Engineer: The target is a LysR family transcriptional regulator from Pseudomonadota.

Target sequence: MPASRIPSLNWLRVFEAAAQTESFARAAERLNMSAAAVSQQIKALESHLGRELFTREAKRVVLTEVGRSFLPAVQQSLYSVETTAAALFGTR

Starting minibinder sequence: SRREKLLKQAEETKKQLEEFKEKVEEYRKNGDDDDDEDVEKDFKYFIWFILDLLDIILEEFGPPFEVDPDNVDFDELIEKFDELIEFLKNA

Modelled complex:
């Protein structure tokens, strides 16, 4: 029945990277992803949320007001998962 | 190297652009166009990626190249990528 209300973690990683670099191409480079993957995951995130998160100003991809409001929650959530996983399960 | 990475990215992006052009042409040939907004939305984000990639390459290697994101010619973009790929091979 109901789909998850929480967006895919991969979509959120792309959103954060694009917001921080202000570029889909630089986000793709940072995450080692193709153009198609970045574009599709941003589309999927926006379709899931029902709102656009980015707009384009001249040569930059920038957050909409909604995207700017969403970014801190995404950053905190990803950081919490990453640090808790490292503390509990270790890497390396 | 950075140049080799950009070359690989440019070649992959050009291939995806050619595939997308074929998809759009086949969609128009098959006629019923009520879903054009989904194609334009996919096209919009892919074009933003292309423009960002062009900006990265031209920041290091050339003068600015301007493209109107609201009026894009696929053949023009493919030709520009051919020029950039050749430049990156010889740089």
């Amino acid at each position: 029945m109901p789909a998850s209300r929480i967006p895919s973690l991969n979509w959120l990683r792309v959103f954060e990277a694009a917001a921080q670099t202000e570029s889909f191409a630089r986000a793709a480079e940072r995450l080692n992803m193709s153009a198609a993957a970045v574009s599709q995951q941003i589309k999927a995130l926006e379709s899931h949320l029902g709102r656009e998160l980015f707009t384009r100003e001249a040569k930059r991809v920038v957050l909409t007001e909604v995207g700017r409001s969403f970014l801190p929650a995404v950053q905190q959530s990803l950081y919490s998962v990453e640090t808790t996983a490292a503390a509990l399960f270790g890497t390396r | 190297s950075r140049r080799e990475k950009l070359l690989k990215q440019a070649e992959e992006t050009k291939k995806q652009l050619e595939e997308f052009k074929e998809k759009v042409e086949e969609y128009r040939k098959n006629g019923d166009d009520d879903d054009d907004e989904d194609v334009e939305k996919d096209f919009k984000y892919f074009i933003w990626f292309i423009l960002d990639l062009l900006d990265i390459i031209l920041e290091e290697f050339g003068p600015p190249f301007e493209v109107d994101p609201d009026n894009v010619d696929f053949d023009e973009l493919i030709e520009k990528f051919d020029e950039l790929i050749e430049f990156l091979k010889n740089a």

All structures and binding effects here are computed predictions, not measurements.

The first candidate is R2->H/D52->Y. Binder R2 pairs with target E29 near the like-charged R26, while binder D52 touches target S23 and A25, hydrogen-bonds to the F24 backbone and forms a salt bridge with R56. What happens?

Analyst: The pair is predicted to impair binding severely, and no reliable bound arrangement emerges. A bulky, neutral tyrosine probably cannot reproduce the aspartate's polar bonds, though either replacement could contribute. The start remains the parent sequence.

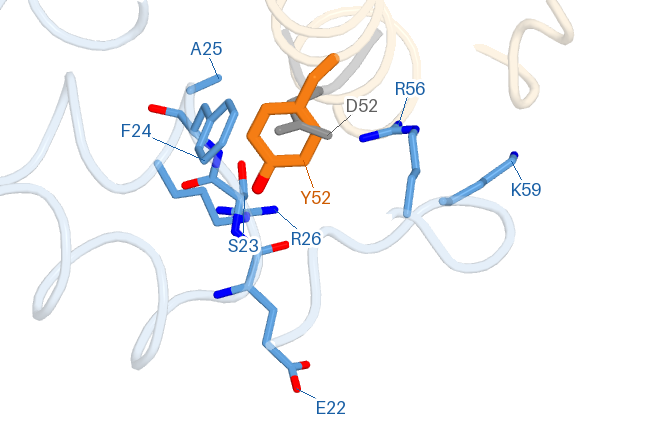
D52->Y is overlaid on the earlier pose near target S23, F24 and R56, with the old side chain gray, the new one orange and target residues blue. Here and below, any dashes link polar atoms that lie close in one sampled model; a bond that most other predictions lack is treated as absent in the text.

Engineer: What about F49->D/E86->D? Binder F49, in helix 2, rests against target F24, A25, A28 and A35, while E86 in helix 3 has no lasting contact.

Analyst: This too is predicted to impair binding greatly, leaving the binder's placement uncertain. The likely cause is putting a charge where an aromatic ring covers a nonpolar patch.

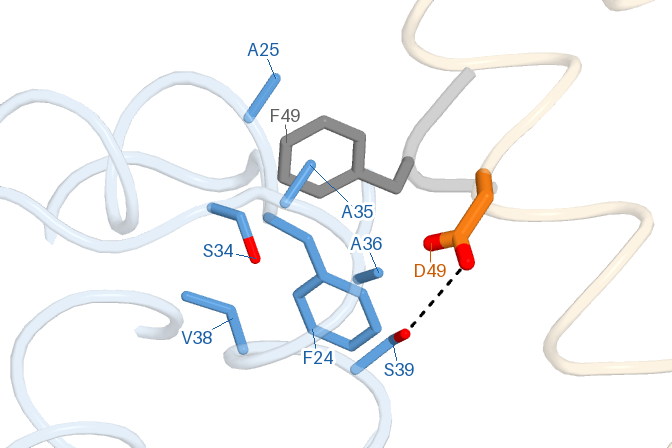
F49->D is shown with target F24, A25 and A35.

Engineer: In binder helix 1, Q16 touches target A36 and hydrogen-bonds to its backbone. What does Q16->E do?

Analyst: It is predicted to improve binding. The glutamate hydrogen-bonds to target S34 and the backbones of A35 and A36, and lies against both alanines. They begin a target helix, where exposed backbone NH groups plausibly favor a negative charge. E16 joins the parent sequence.

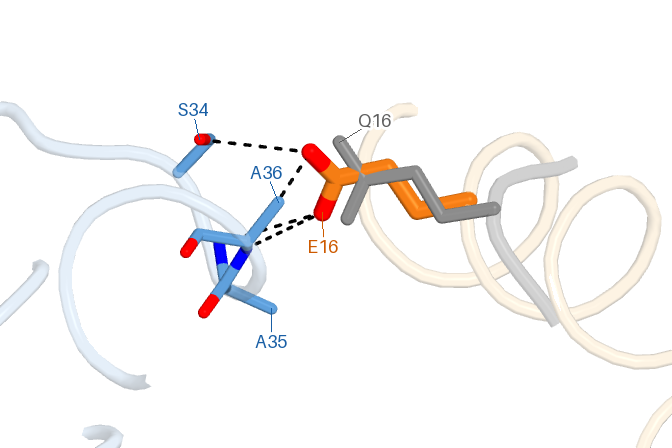
Q16->E appears beside target S34, A35 and A36.

Engineer: Next is D42->E/P69->E. Binder D42 leans on target K43, and P69 sits in a binder loop without a steady partner.

Analyst: Together they are predicted to improve binding, and both are carried forward. The longer E42 reaches target Q40 as well as K43, E69 forms a salt bridge with target R56, and binder D38 gains a hydrogen bond to target S47. Extra reach and charge pairing may both help, but their shares cannot be separated.

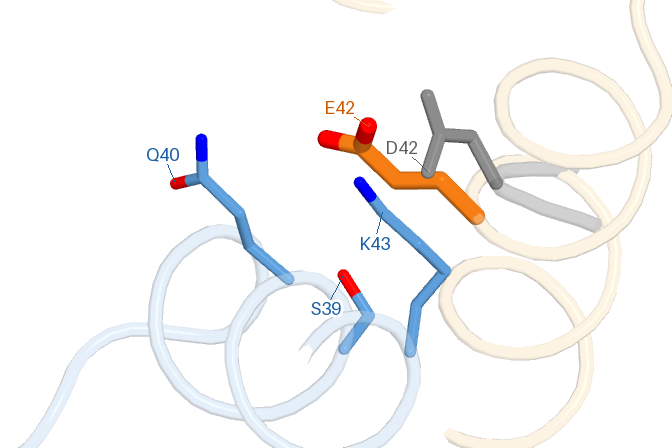
D42->E is drawn with target S39, Q40 and K43.

Engineer: How does F46->Y/D55->L fare? In binder helix 2, F46 covers target A35 and A36, and D55 only grazes target K59.

Analyst: It is predicted to impair binding sharply. Y46 still meets both alanines and L55 lies against target K59, so local contacts explain little, although the bond from binder D38 to target S47 disappears. Burying a hydroxyl or removing an acid near lysine might be costly.

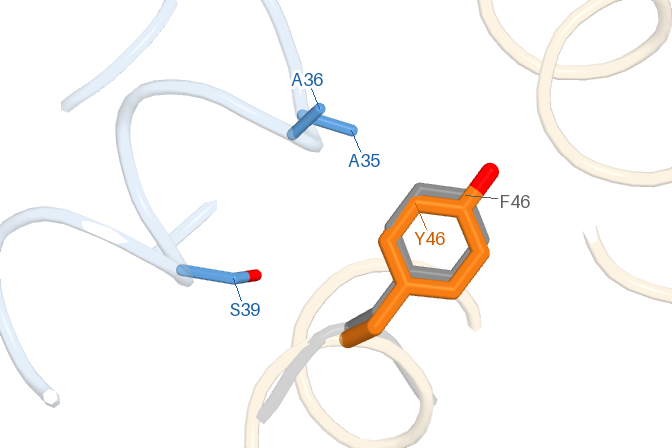
F46->Y is shown near target A35, A36 and S39.

Engineer: And E66->D/E69->R? These binder loop glutamates form salt bridges with target K59 and R56, respectively.

Analyst: That candidate is predicted to impair binding. The shorter D66 loses its partner, and R69 puts a positive charge beside target R56. The loop seems to need acids long enough to reach this basic patch.

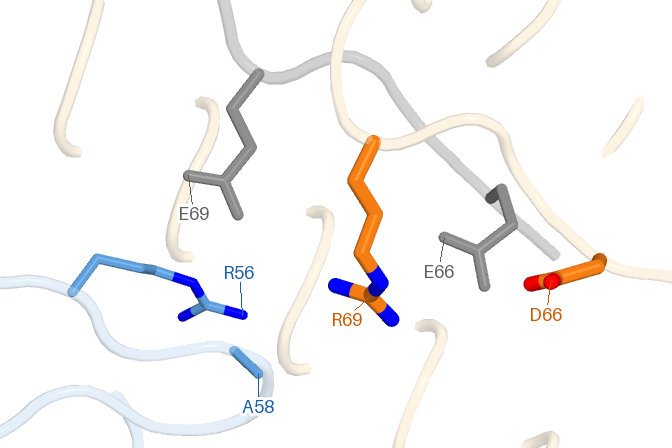
E66->D/E69->R appears near target R56 and A58, with the old binder overlaid on the new pose.

Engineer: Consider E16->Q/F46->Q. Binder E16 hydrogen-bonds to target S34, A35 and A36, and binder F46 sits against the same alanines.

Analyst: These replacements are predicted to impair binding substantially. Q16 merely brushes the alanines, and Q46 hardly reaches target S39. Reverting position 16 undoes an earlier gain, and losing the ring at 46 probably adds to the cost.

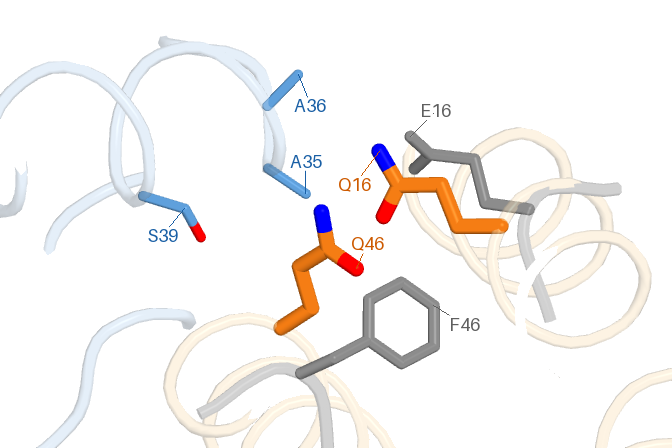
E16->Q/F46->Q is shown with target A35, A36 and S39, the old binder superimposed on the new pose.

Engineer: What of E11->Q/K41->R? Binder E11 in helix 1 has no regular contact, while K41 in helix 2 touches target K43 and pairs with target E46.

Analyst: The combination is predicted to improve binding, and both enter the parent sequence. R41 keeps those contacts, meets target E52 and hydrogen-bonds to target S47 and the K43 backbone. Binder E42 also gains a salt bridge with that lysine. Arginine's broad, donor-rich tip is a plausible explanation, since Q11 stays off the interface, but neither replacement is seen alone.

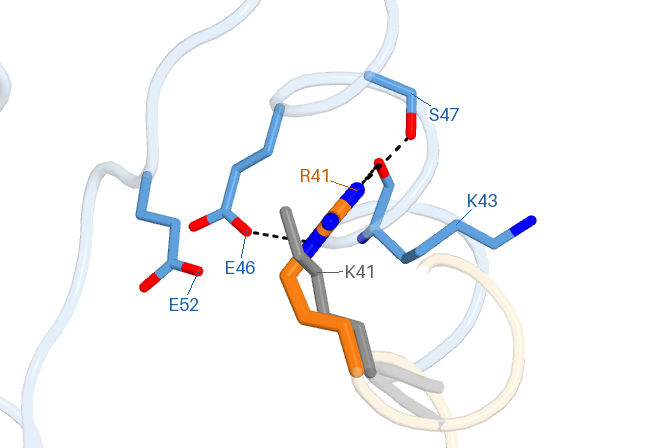
K41->R is drawn among target K43, E46, S47 and E52.

Engineer: D35->N changes a binder loop residue with no stable target contact. What follows?

Analyst: Predicted binding is essentially unchanged. N35 finds no partner either, suggesting this charge matters little, and the parent sequence keeps D35.

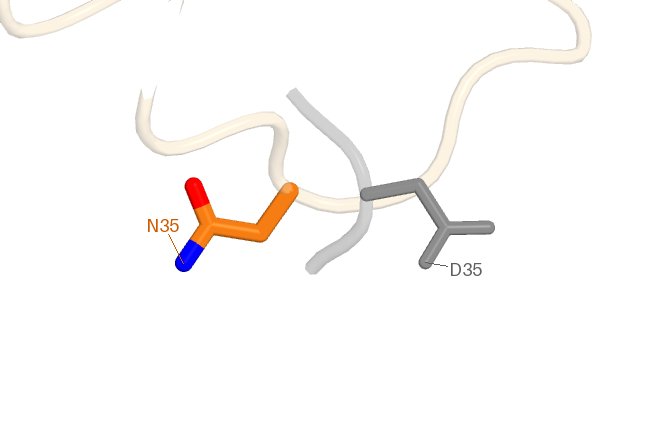
D35->N is shown with the old binder overlaid on the new pose and no target residue close enough to draw.

Engineer: Now Q9->I/E76->D. Binder Q9 in helix 1 hydrogen-bonds to the backbone of target A25, and E76 in helix 3 has no steady partner.

Analyst: The pair is predicted to impair binding. Neither new residue holds a target contact, and binder D38 and E42 lose their polar links to target S47 and K43. Isoleucine's side chain cannot hydrogen-bond, which may account for part of the decline.

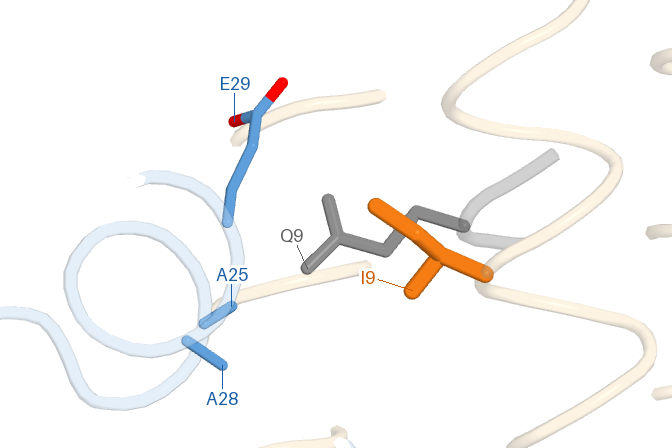
Q9->I appears near target A25, A28 and E29.

Engineer: What about F46->M/F81->L? Binder F46 contacts target A35 and A36 and makes a backbone hydrogen bond to target S39. F81 in binder helix 3 has no persistent target contact.

Analyst: This is predicted to impair binding. M46 retains the backbone bond but leaves both alanines. Phenylalanine's flat, nonpolar ring may fit there best, although L81 could also disturb the binder's own packing.

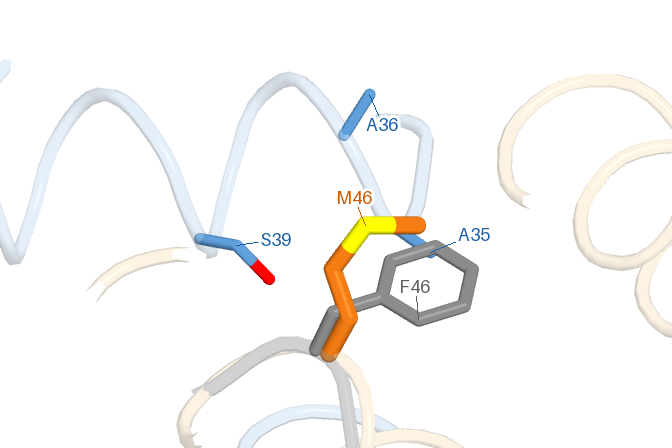
F46->M is shown beside target A35, A36 and S39.

Engineer: D38->S/L51->F changes binder helix 2. D38 touches target K43 and hydrogen-bonds to target S47, while L51 lies along target R56. How does it compare?

Analyst: It is predicted to impair binding. S38 keeps the lysine contact without the hydrogen bond, F51 only skims target R56, and binder R41 loses its bond to the target K43 backbone. Serine may support this polar network less well, and the ring may fit poorly.

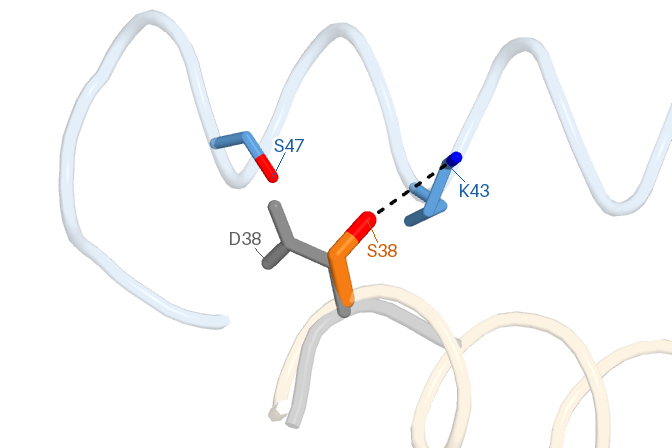
D38->S is drawn with target K43 and S47.

Engineer: And D36->E/D55->S? Binder loop residue D36 has no lasting contact, and D55 lightly touches target R56 and K59.

Analyst: These are also predicted to impair binding. Neither new side chain engages the target, and binder R41, E42 and L51 each lose an interaction. D55 may offer longer-range attraction to the basic patch, which would also fit the leucine result.

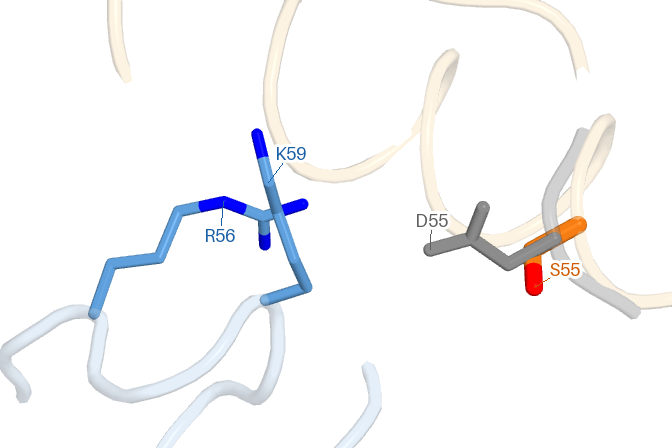
D55->S appears near target R56 and K59.

Engineer: Take D38->S/P64->N. Binder D38 meets target K43 and S47, while P64 lies in a binder loop without steady target contact.

Analyst: This candidate is predicted to impair binding strongly. S38 scarcely reaches either partner, N64 gains none, and binder R41 and E42 lose polar bonds to target K43. The contacts do not clearly explain the larger drop than in the other S38 candidate; removing proline might loosen the loop.

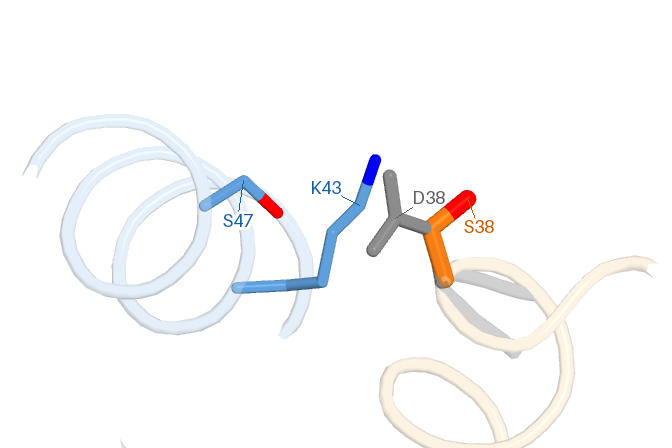
D38->S is shown in this candidate alongside target K43 and S47.

Engineer: What does E22->A do? Binder E22, in helix 1, has no regular target partner.

Analyst: Binding is predicted to stay about the same, presumably because A22 also lies outside the interface. The parent sequence retains E22.

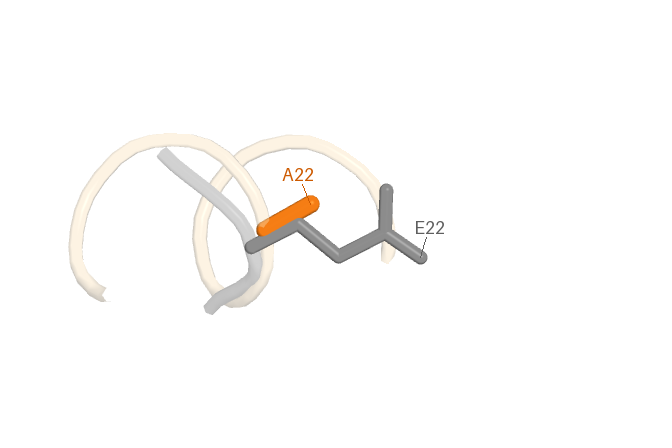
E22->A is shown with no target residue near enough to draw.

Engineer: How about Q9->K/D52->V? Binder Q9 bonds to the target A25 backbone, and D52 bonds to target S23, the F24 backbone and R56.

Analyst: They are predicted to impair binding drastically, with no dependable complex to inspect. Valine, like tyrosine, lacks the carboxylate that probably anchors position 52, though K9 may contribute too.

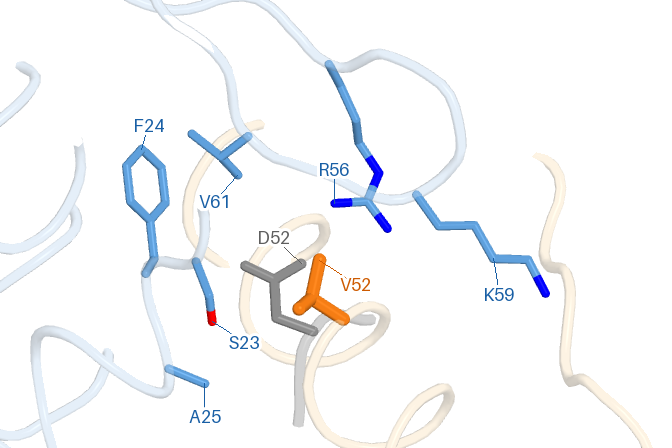
D52->V is overlaid on the earlier pose near target S23, F24 and R56.

Engineer: Which design comes out best overall?

Analyst: The one carrying E11->Q/Q16->E/K41->R/D42->E/P69->E. Together these are predicted to improve binding greatly over the start, with a confidently modelled interface.

Its sequence is: SRREKLLKQAQETKKELEEFKEKVEEYRKNGDDDDDEDVEREFKYFIWFILDLLDIILEEFGPPFEVDEDNVDFDELIEKFDELIEFLKNA

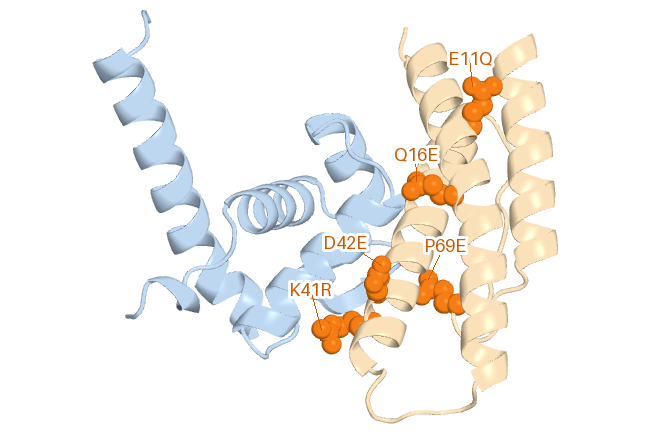
The whole complex shows the target in pale blue and the binder in pale orange, with side chains that differ from the start as orange spheres.

Engineer: What does this target want from a binder?

Analyst: The predictions favor an aromatic face on binder helix 2. F49 covers target F24, A25, A28 and A35, and F46 covers target A35 and A36. Binder Y45 and W48 also meet target F24, though no candidate varies them.

Around that face, they favor well-matched polar groups: glutamate at binder 16 for the helix start at target A35, aspartate at 52 for target S23, F24 and R56, and glutamine at 9 for the target A25 backbone. Binder D38, R41 and E42 form a network with target K43, E46 and S47, while acids at binder 55, 66 and 69 complement target R56 and K59.

They disfavor replacing the phenylalanines at binder 46 and 49, removing or shortening interface acids, and placing positive charge beside target R56. Apart from glutamate at 16, these preferences rest on paired replacements, so each remains an inference.